Side-chain swaps in an antibody Fv against a Bacteroidales RNA-binding protein

Target, an RNA-binding protein from Bacteroidales (possibly a single domain of it): MTTHFRLDKYLWAIRAYKTRSLSTEACKNGRIKVNGIVAKASRELKIGDQIGFKVDQLNKQIEVTQLIHNRVNPTLALDNYNDITPKEEIERVEMIRQMKDEKRDRGIGRPSKKDRRDIEKLKGI

Starting Fv, with heavy and light chains each numbered sequentially: VH: QVQLQQSGAELARPGASVKLSCKATGYDFTDYYMQWVKQRPGQGMEWIGAIYPYSDDIRYTQKFKGKATLTADKSSSTAFMQLRSLASEDSAVYYCARSTRRITEGGFDYWGQGTTLTVSS VL: QAVVTQESALTTSPGETVTLTCRSSTGAVPTYIHANWVQEKPDHLFTGLIGGTSNRIPGVPARFSGSLIGDKAALTITGAQTEDEAIYFCALLYAGRYVFGGGTKLTVL

Predicted structure:
């Protein structure tokens, strides 16, 4: 019986990517690292492998705790890895979120061309 | 020095709910999972579940799904476990313990002192 | 789910080498199933010893070592001391979830 677990299929199975094709493309485009090294879609995974990939604005890193062949629901997907995203990356995304919240709290929407020109004048541009 | 300070002993009636707390000090709360464990005399140790506060990664043993709810407050570095629909078999000592996020490094290194829950009619 | 089995009790003497084992109902413990060892002393004093099957937690005495022996995870105490009298639990990591053994009471006479 096969025990080979491909990187691209695993990422799809744990819901890192919505489709097999998107997962395979991410690997081919060099977006996916395993143990710090850019990895091919066909890379065989082992428990303990550390996978880096992007989720929205977050450079997420996981450690494989279980290997699966089939896509599972979002709650069960968590059972297959531990989140090992570096503290600095977590803090970076939290800062970005806080900046968005502060902008919303002040009632500031997207600035107009005039607002941008006024801001640039204040900065001496 | 790492310390996990758990809330005090609880006495509850059947059907009630309780919320246990685990205050973490002496380390960076973002670096570890928080684990919860139940110990009853003669029953050994049961892993209840784990939470990583900064990713909403929450896990339960099947037995405790619907019984336990794990939460955390990042600003106070405190983990919580709520137990609902209490019954006599929920009488136990409950521990929090931290664990490293990389499974190849360490495991349950620091433990809280335990919280004794007694459920009596 | 998996059942994790440990010896219920073991007796040793100061200076002796003793090995505690941790067996899975699902068969041999492969290298990718990580074992954790925890010591319980009187009054519910829990201390982590070993994680990742063989990695000694910082501050744990060097006489404690973890390994795989045959089809089991093992905790070896090389040169047991009287203060090592305790209950020792293993926990095996299955699919991101831990399963504890029943614990081994170690007596040092």
């Amino acid at each position: 019986m096969t025990t080979h677990f491909r990187l691209d299929k695993y990422l799809w199975a744990i819901r890192a990517y919505k489709t097999r094709s998107l997962s395979t493309e991410a690997c081919k485009n060099g977006r996916i690292k395993v143990n710090g090294i850019v990895a091919k879609a066909s890379r065989e995974l082992k428990i303990g492998d550390q996978i880096g990939f992007k989720v929205d604005q977050l450079n997420k890193q996981i450690e494989v705790t279980q290997l699966i062949h089939n896509r599972v629901n979002p709650t069960l997907a968590l059972d297959n890895y531990n989140d090992i995203t570096p503290k600095e990356e977590i803090e970076r995304v939290e800062m970005i979120r806080q900046m968005k919240d502060e902008k919303r709290d002040r009632g500031i929407g997207r600035p107009s061309k005039k607002d941008r020109r006024d801001i640039e004048k204040l900065k001496g541009i | 020095q790492v310390q996990l300070q758990q809330s005090g002993a609880e006495l509850a009636r059947p059907g009630a709910s309780v919320k246990l707390s685990c205050k973490a000090t002496g380390y960076d709360f973002t670096d570890y999972y928080m684990q919860w464990v139940k110990q009853r005399p003669g029953q050994g140790m049961e892993w209840i579940g784990a939470i990583y506060p900064y990713s909403d990664d929450i896990r339960y043993t099947q037995k405790f799904k619907g019984k336990a709810t794990l939460t955390a407050d990042k600003s106070s570095s405190t983990a919580f476990m709520q137990l609902r629909s209490l019954a006599s078999e929920d009488s136990a000592v409950y521990y929090c313990a931290r664990s490293t996020r990389r499974i190849t490094e360490g495991g349950f290194d620091y433990w809280g002192q335990g919280t004794t829950l007694t459920v009596s009619s | 789910q998996a059942v994790v089995t440990q010896e219920s009790a073991l007796t040793t003497s100061p200076g002796e080498t003793v090995t505690l084992t941790c067996r899975s109902s699902t068969g041999a413990v492969p290298t990718y199933i990580h074992a954790n060892w925890v010591q319980e002393k009187p009054d519910h004093l829990f201390t982590g010893l070993i994680g990742g099957t063989s990695n000694r937690i910082p501050g744990v005495p060097a006489r404690f070592s973890g390994s795989l022996i045959g089809d089991k995870a093992a905790l070896t105490i090389t040169g047991a001391q009287t203060e090592d009298e305790a209950i020792y639990f293993c926990a095996l990591l299955y699919a991101g979830r831990y399963v504890f053994g029943g614990g081994t009471k170690l007596t040092v006479l």

All structures and binding outcomes described here were computed, and none was measured.

1. Heavy I103V + light G96N gave a large predicted gain over the starting design, which could not be placed reliably on the target. The backbone of heavy Val103, in CDR-H3, hydrogen-bonded to target Glu63. Light Asn96, in CDR-L3, lay against target Thr65 and hydrogen-bonded to it and to the backbone of target Leu78 and Tyr81. An amide offers polar groups that glycine lacks, but neither swap was tested alone. This variant became the working design.

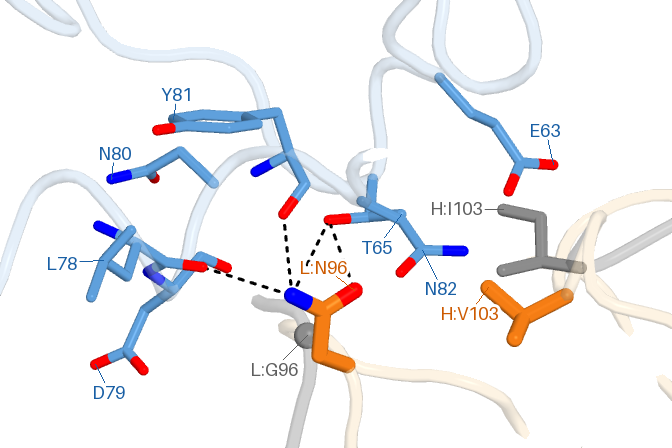
Heavy I103V + light G96N near target Glu63, Thr65, Leu78 and Tyr81, with old side chains gray, new ones orange and target residues blue. In every panel, a dashed line is a polar contact in that particular model; the text counts only contacts that most of the models share.

2. Heavy D31Y was predicted to be harmless, though no improvement. In CDR-H1, Asp31 had formed a salt bridge with target Lys87, whereas the tyrosine rested against Lys87 and Ile90. The Fv shifted, losing other contacts with target Lys87 and Ile84 and gaining some with Leu78, Tyr81 and Asn82. These changes may have cancelled out, and the swap was not kept.

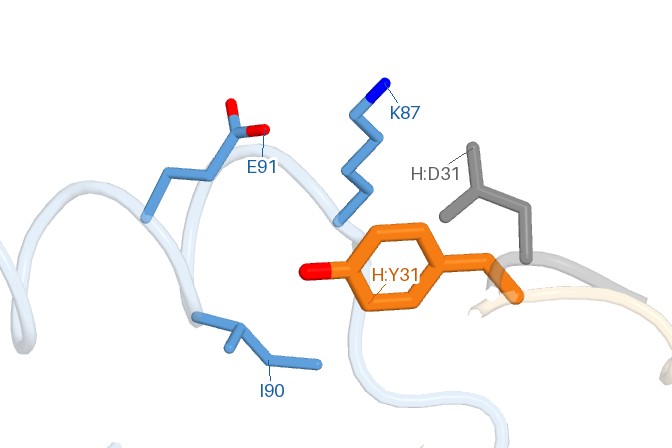
Heavy D31Y with target Lys87, Ile90 and Glu91.

3. Heavy R102Y + light A95I made a far poorer predicted binder, with no dependable placement. Heavy Arg102 had packed against and hydrogen-bonded to target Gln50, while light Ala95 had only grazed target Thr65, Gln66 and Asp79. Either the loss of arginine's flexible reach or crowding by isoleucine could have been responsible. Both swaps were dropped.

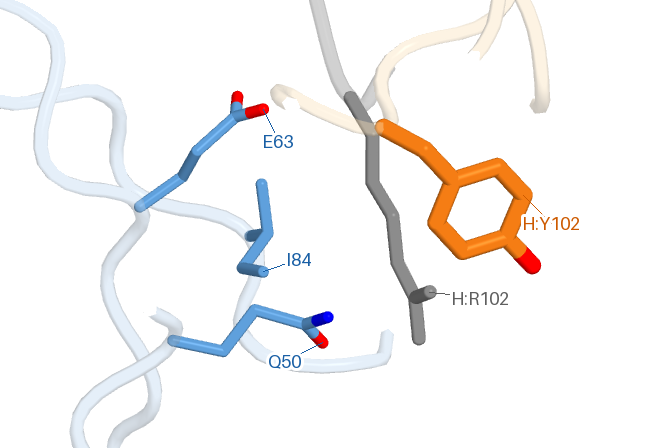
Heavy R102Y with target Gln50, Glu63 and Ile84.

4. Heavy R101W + light Y32I was predicted to bind far worse and was discarded. Heavy Arg101 had hydrogen-bonded to the backbone of target Asp83, Ile84 and Thr85, and light Tyr32 had leaned on target Ile47. Tryptophan cannot reproduce arginine's spread of hydrogen-bond donors, but with paired swaps and no trustworthy complex, the cause remained open.

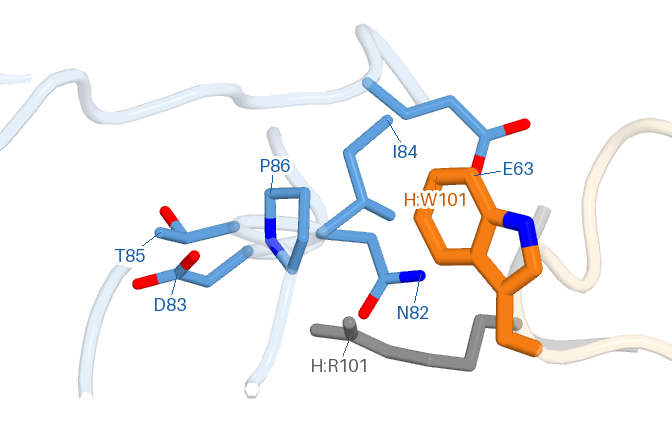
Heavy R101W with target Glu63 and Asn82 through Pro86.

5. Heavy R101S alone caused a large predicted loss and left the binding mode unresolved. Besides bonding to the target backbone, Arg101 had lain along target Ile84 and used its own backbone to engage target Asn82. Serine was probably too short to replace the side-chain contacts, suggesting that this target loop favored a long hydrogen-bond donor. Arginine stayed.

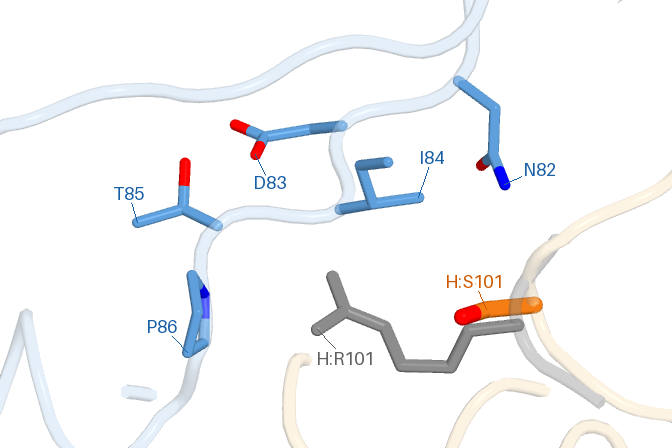
Heavy R101S with target Asn82 through Pro86.

6. Heavy V103Y + light R97S was predicted to be very harmful and was not adopted. Heavy Val103 had made a backbone hydrogen bond to target Glu63, and light Arg97 a salt bridge to target Asp79. No new contacts could be assigned with confidence. Serine removed the complementary charge, and the bulky tyrosine may also have displaced CDR-H3.

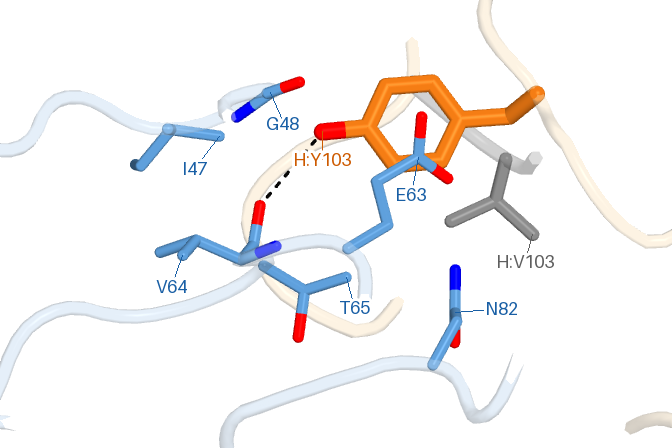
Heavy V103Y with target Ile47, Gly48, Glu63 and Thr65.

7. With heavy R59Y, the Fv was predicted to bind far worse and had no well-defined position. Arg59, in CDR-H2, had only brushed target Leu78, Tyr81 and Asn82, so its contacts did not explain the result. The working design was unchanged.

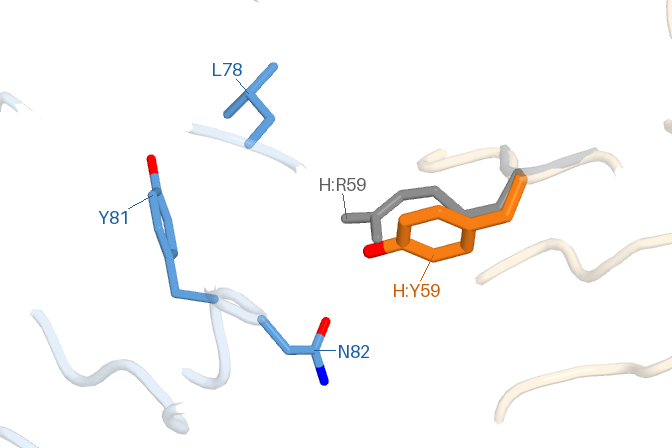
Heavy R59Y with target Leu78, Tyr81 and Asn82.

8. Heavy Y54W + light R97G produced a large predicted loss and no reliable complex. Heavy Tyr54, in CDR-H2, had packed against Lys87 and Ile90 in a target helix, where a larger ring may have fitted poorly. Glycine at light 97 could not keep the salt bridge to target Asp79 and may have loosened CDR-L3. Neither swap was retained.

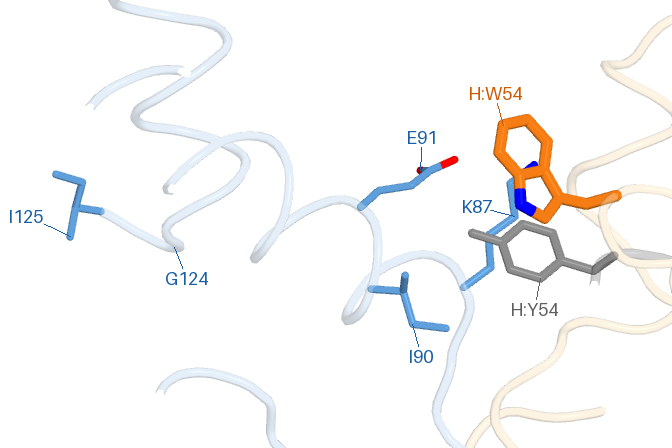
Heavy Y54W with target Lys87, Ile90 and Glu91.

9. Heavy Y54D + heavy R102D was a much poorer predicted binder and was set aside. The swaps removed the ring that met target Lys87 and Ile90 and the arginine that met target Gln50, leaving the Fv's position uncertain. Lost packing or repulsion from nearby target Glu91 and Glu63 could have contributed.

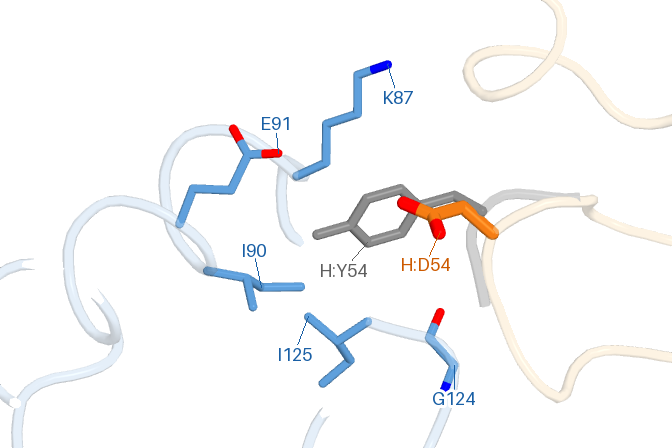
Heavy Y54D with target Lys87, Ile90 and Glu91.

10. Heavy D57L was predicted to be helpful and entered the working design. Asp57, in CDR-H2, had made only glancing contact with target Asn82, and leucine made no persistent target contact. Elsewhere, heavy Glu105 gained a hydrogen bond to target Gln50. Removing a negative charge near an acidic stretch of the target may have helped, but the local contacts offered no direct explanation.

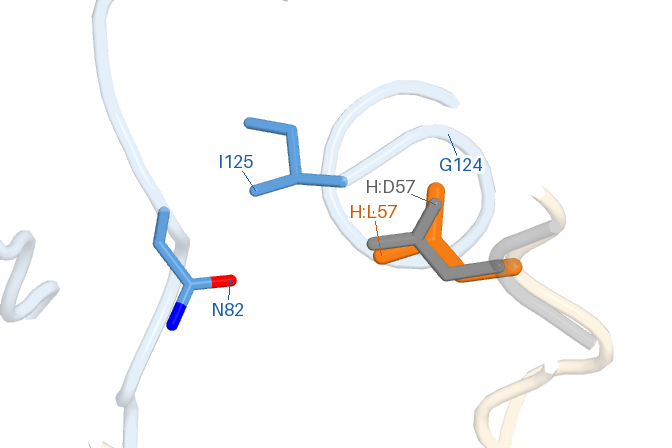
Heavy D57L with target Asn82, Gly124 and Ile125.

11. Heavy R102E brought a large predicted loss against the updated working design and was rejected. Arg102 had rested on target Gln50 and Ile84, whereas the glutamate variant could not be positioned reliably. Together with the paired tyrosine and aspartate swaps, this suggested a preference for a long, positive side chain, perhaps because target Glu63 lay nearby.

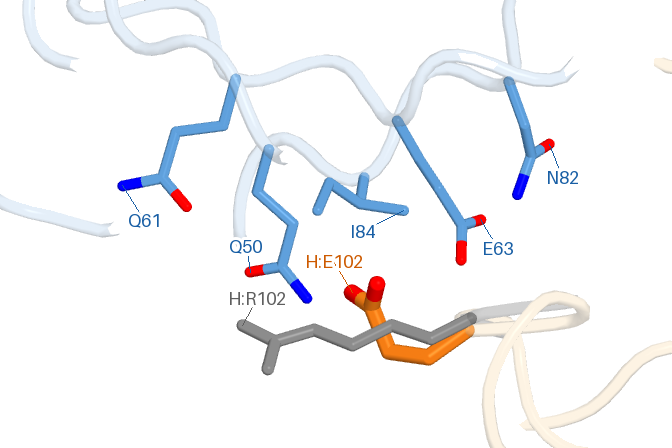
Heavy R102E with target Gln50, Glu63 and Ile84.

12. Heavy Y54N was predicted to bind far worse. Tyr54 had covered target Lys87 and Ile90 and hydrogen-bonded to Glu91, but asparagine held no lasting contact. The Fv moved, and target Lys87 lost its salt bridges to heavy Asp28 and Asp31 and its hydrogen bond to heavy Thr30. The tyrosine, which was retained, probably had the size and shape to brace this whole cluster.

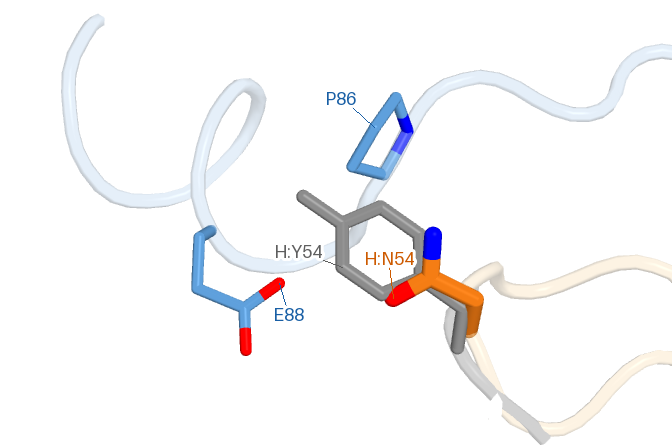
Heavy Y54N with target Pro86 and Glu88.

13. Light V29F + light R97E was predicted to be strongly harmful, yielded no credible placement and was dropped. Light Val29 had made no sustained target contact, while light Arg97 had paired with target Asp79. Charge reversal was a plausible cause, consistent with the serine and glycine variants, although phenylalanine might also have distorted CDR-L1.

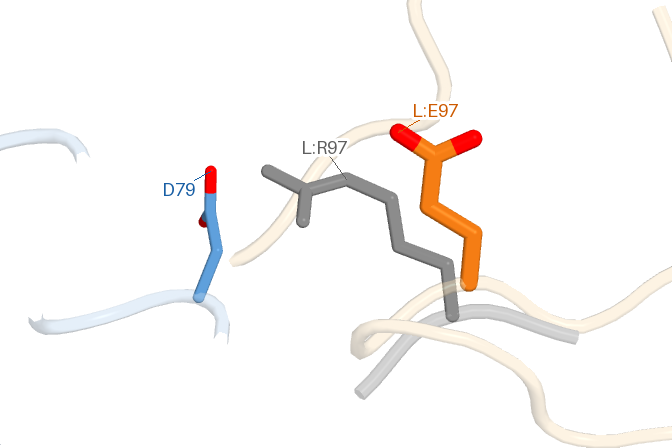
Light R97E with target Asp79.

14. Light H34I made a far better predicted binder and was carried forward. In CDR-L1, both histidine and isoleucine packed against target Ile47, but the nonpolar replacement probably matched it better. Light Leu93 gained contact with target Thr65, and light Ala95 traded packing against target Gln66 for a backbone hydrogen bond to it and contact with Asp79. Packing was lost between heavy Arg102 and target Gln50, and between light Asn96 and target Thr65, so part of the benefit may have come from neighboring loops resettling.

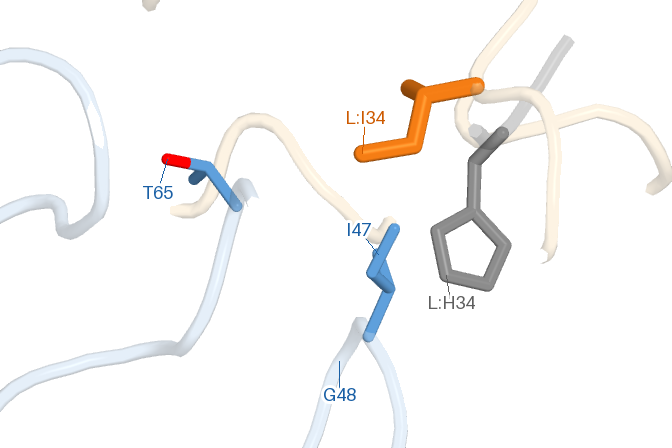
Light H34I with target Ile47, Gly48 and Thr65.

15. Heavy D31P + heavy T104S led to a large predicted loss and was not kept. Proline gave up the salt bridge from Asp31 to target Lys87 without a steady replacement. Heavy Thr104 had packed against target Gly48 and Glu63 and hydrogen-bonded to Glu63 through backbone and side chain, whereas serine merely skimmed target Ile47 and Gly48. Heavy Arg101 also lost its bond to the backbone of target Thr85. Proline's rigidity, the lost charge or the missing threonine methyl could each have mattered.

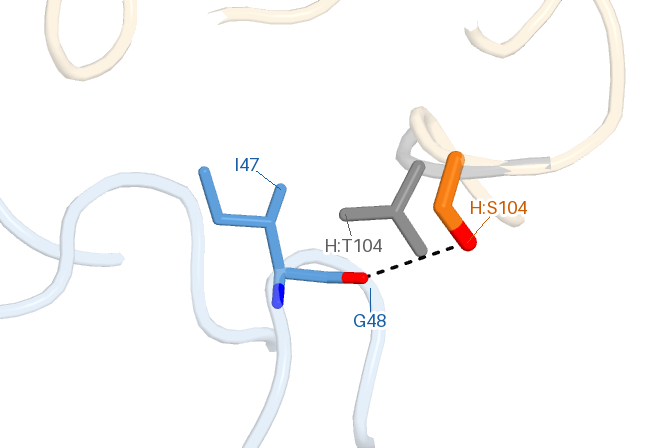
Heavy T104S with target Ile47 and Gly48.

The best design was variant 14, a far better predicted binder than the start, with a confidently modelled interface. It carried heavy D57L + heavy I103V + light H34I + light G96N.

Final sequence: VH: QVQLQQSGAELARPGASVKLSCKATGYDFTDYYMQWVKQRPGQGMEWIGAIYPYSDLIRYTQKFKGKATLTADKSSSTAFMQLRSLASEDSAVYYCARSTRRVTEGGFDYWGQGTTLTVSS VL: QAVVTQESALTTSPGETVTLTCRSSTGAVPTYIIANWVQEKPDHLFTGLIGGTSNRIPGVPARFSGSLIGDKAALTITGAQTEDEAIYFCALLYANRYVFGGGTKLTVL

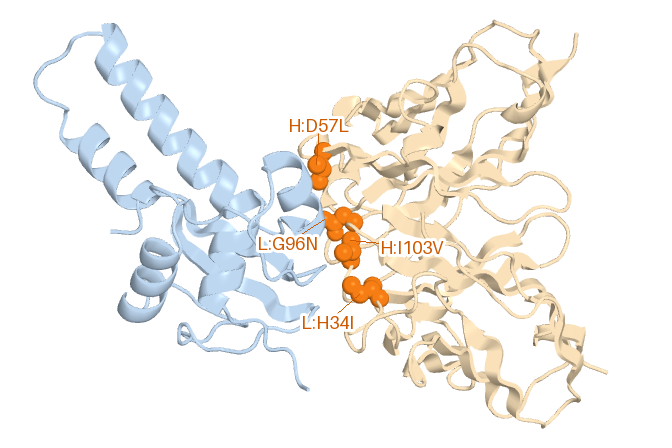
The final complex, with the target pale blue, the binder pale orange and side chains that differ from the start as orange spheres.

In the heavy chain, the predictions favored arginine at 101 to bond with the target backbone from Asp83 to Thr85, and arginine at 102 against target Ile84. Heavy Val103 and Thr104 engaged target Glu63, while heavy Glu105 and Tyr33 bonded to target Gln50 and Asn82, respectively. At the target helix, the preferred arrangement was heavy Tyr54 against Lys87 and Ile90, with heavy Asp28, Thr30 and Asp31 around the lysine, although tyrosine was tolerated at 31. At the margin, leucine was preferred to aspartate at heavy 57.

In the light chain, the predictions favored nonpolar Ile34 alongside Tyr32 on target Ile47. The best design also set a small Ala95, a hydrogen-bonding Asn96 and a positive Arg97 against the target patch around Thr65, Gln66 and Asp79, though these positions were tested only in paired swaps.

The predictions argued against a short polar residue at heavy 54 or 101, an acid at heavy 102 and tyrosine at heavy 59. Less certainly, they disfavored removing the positive charge at light 97 or introducing bulky aromatics at heavy 101 to 103.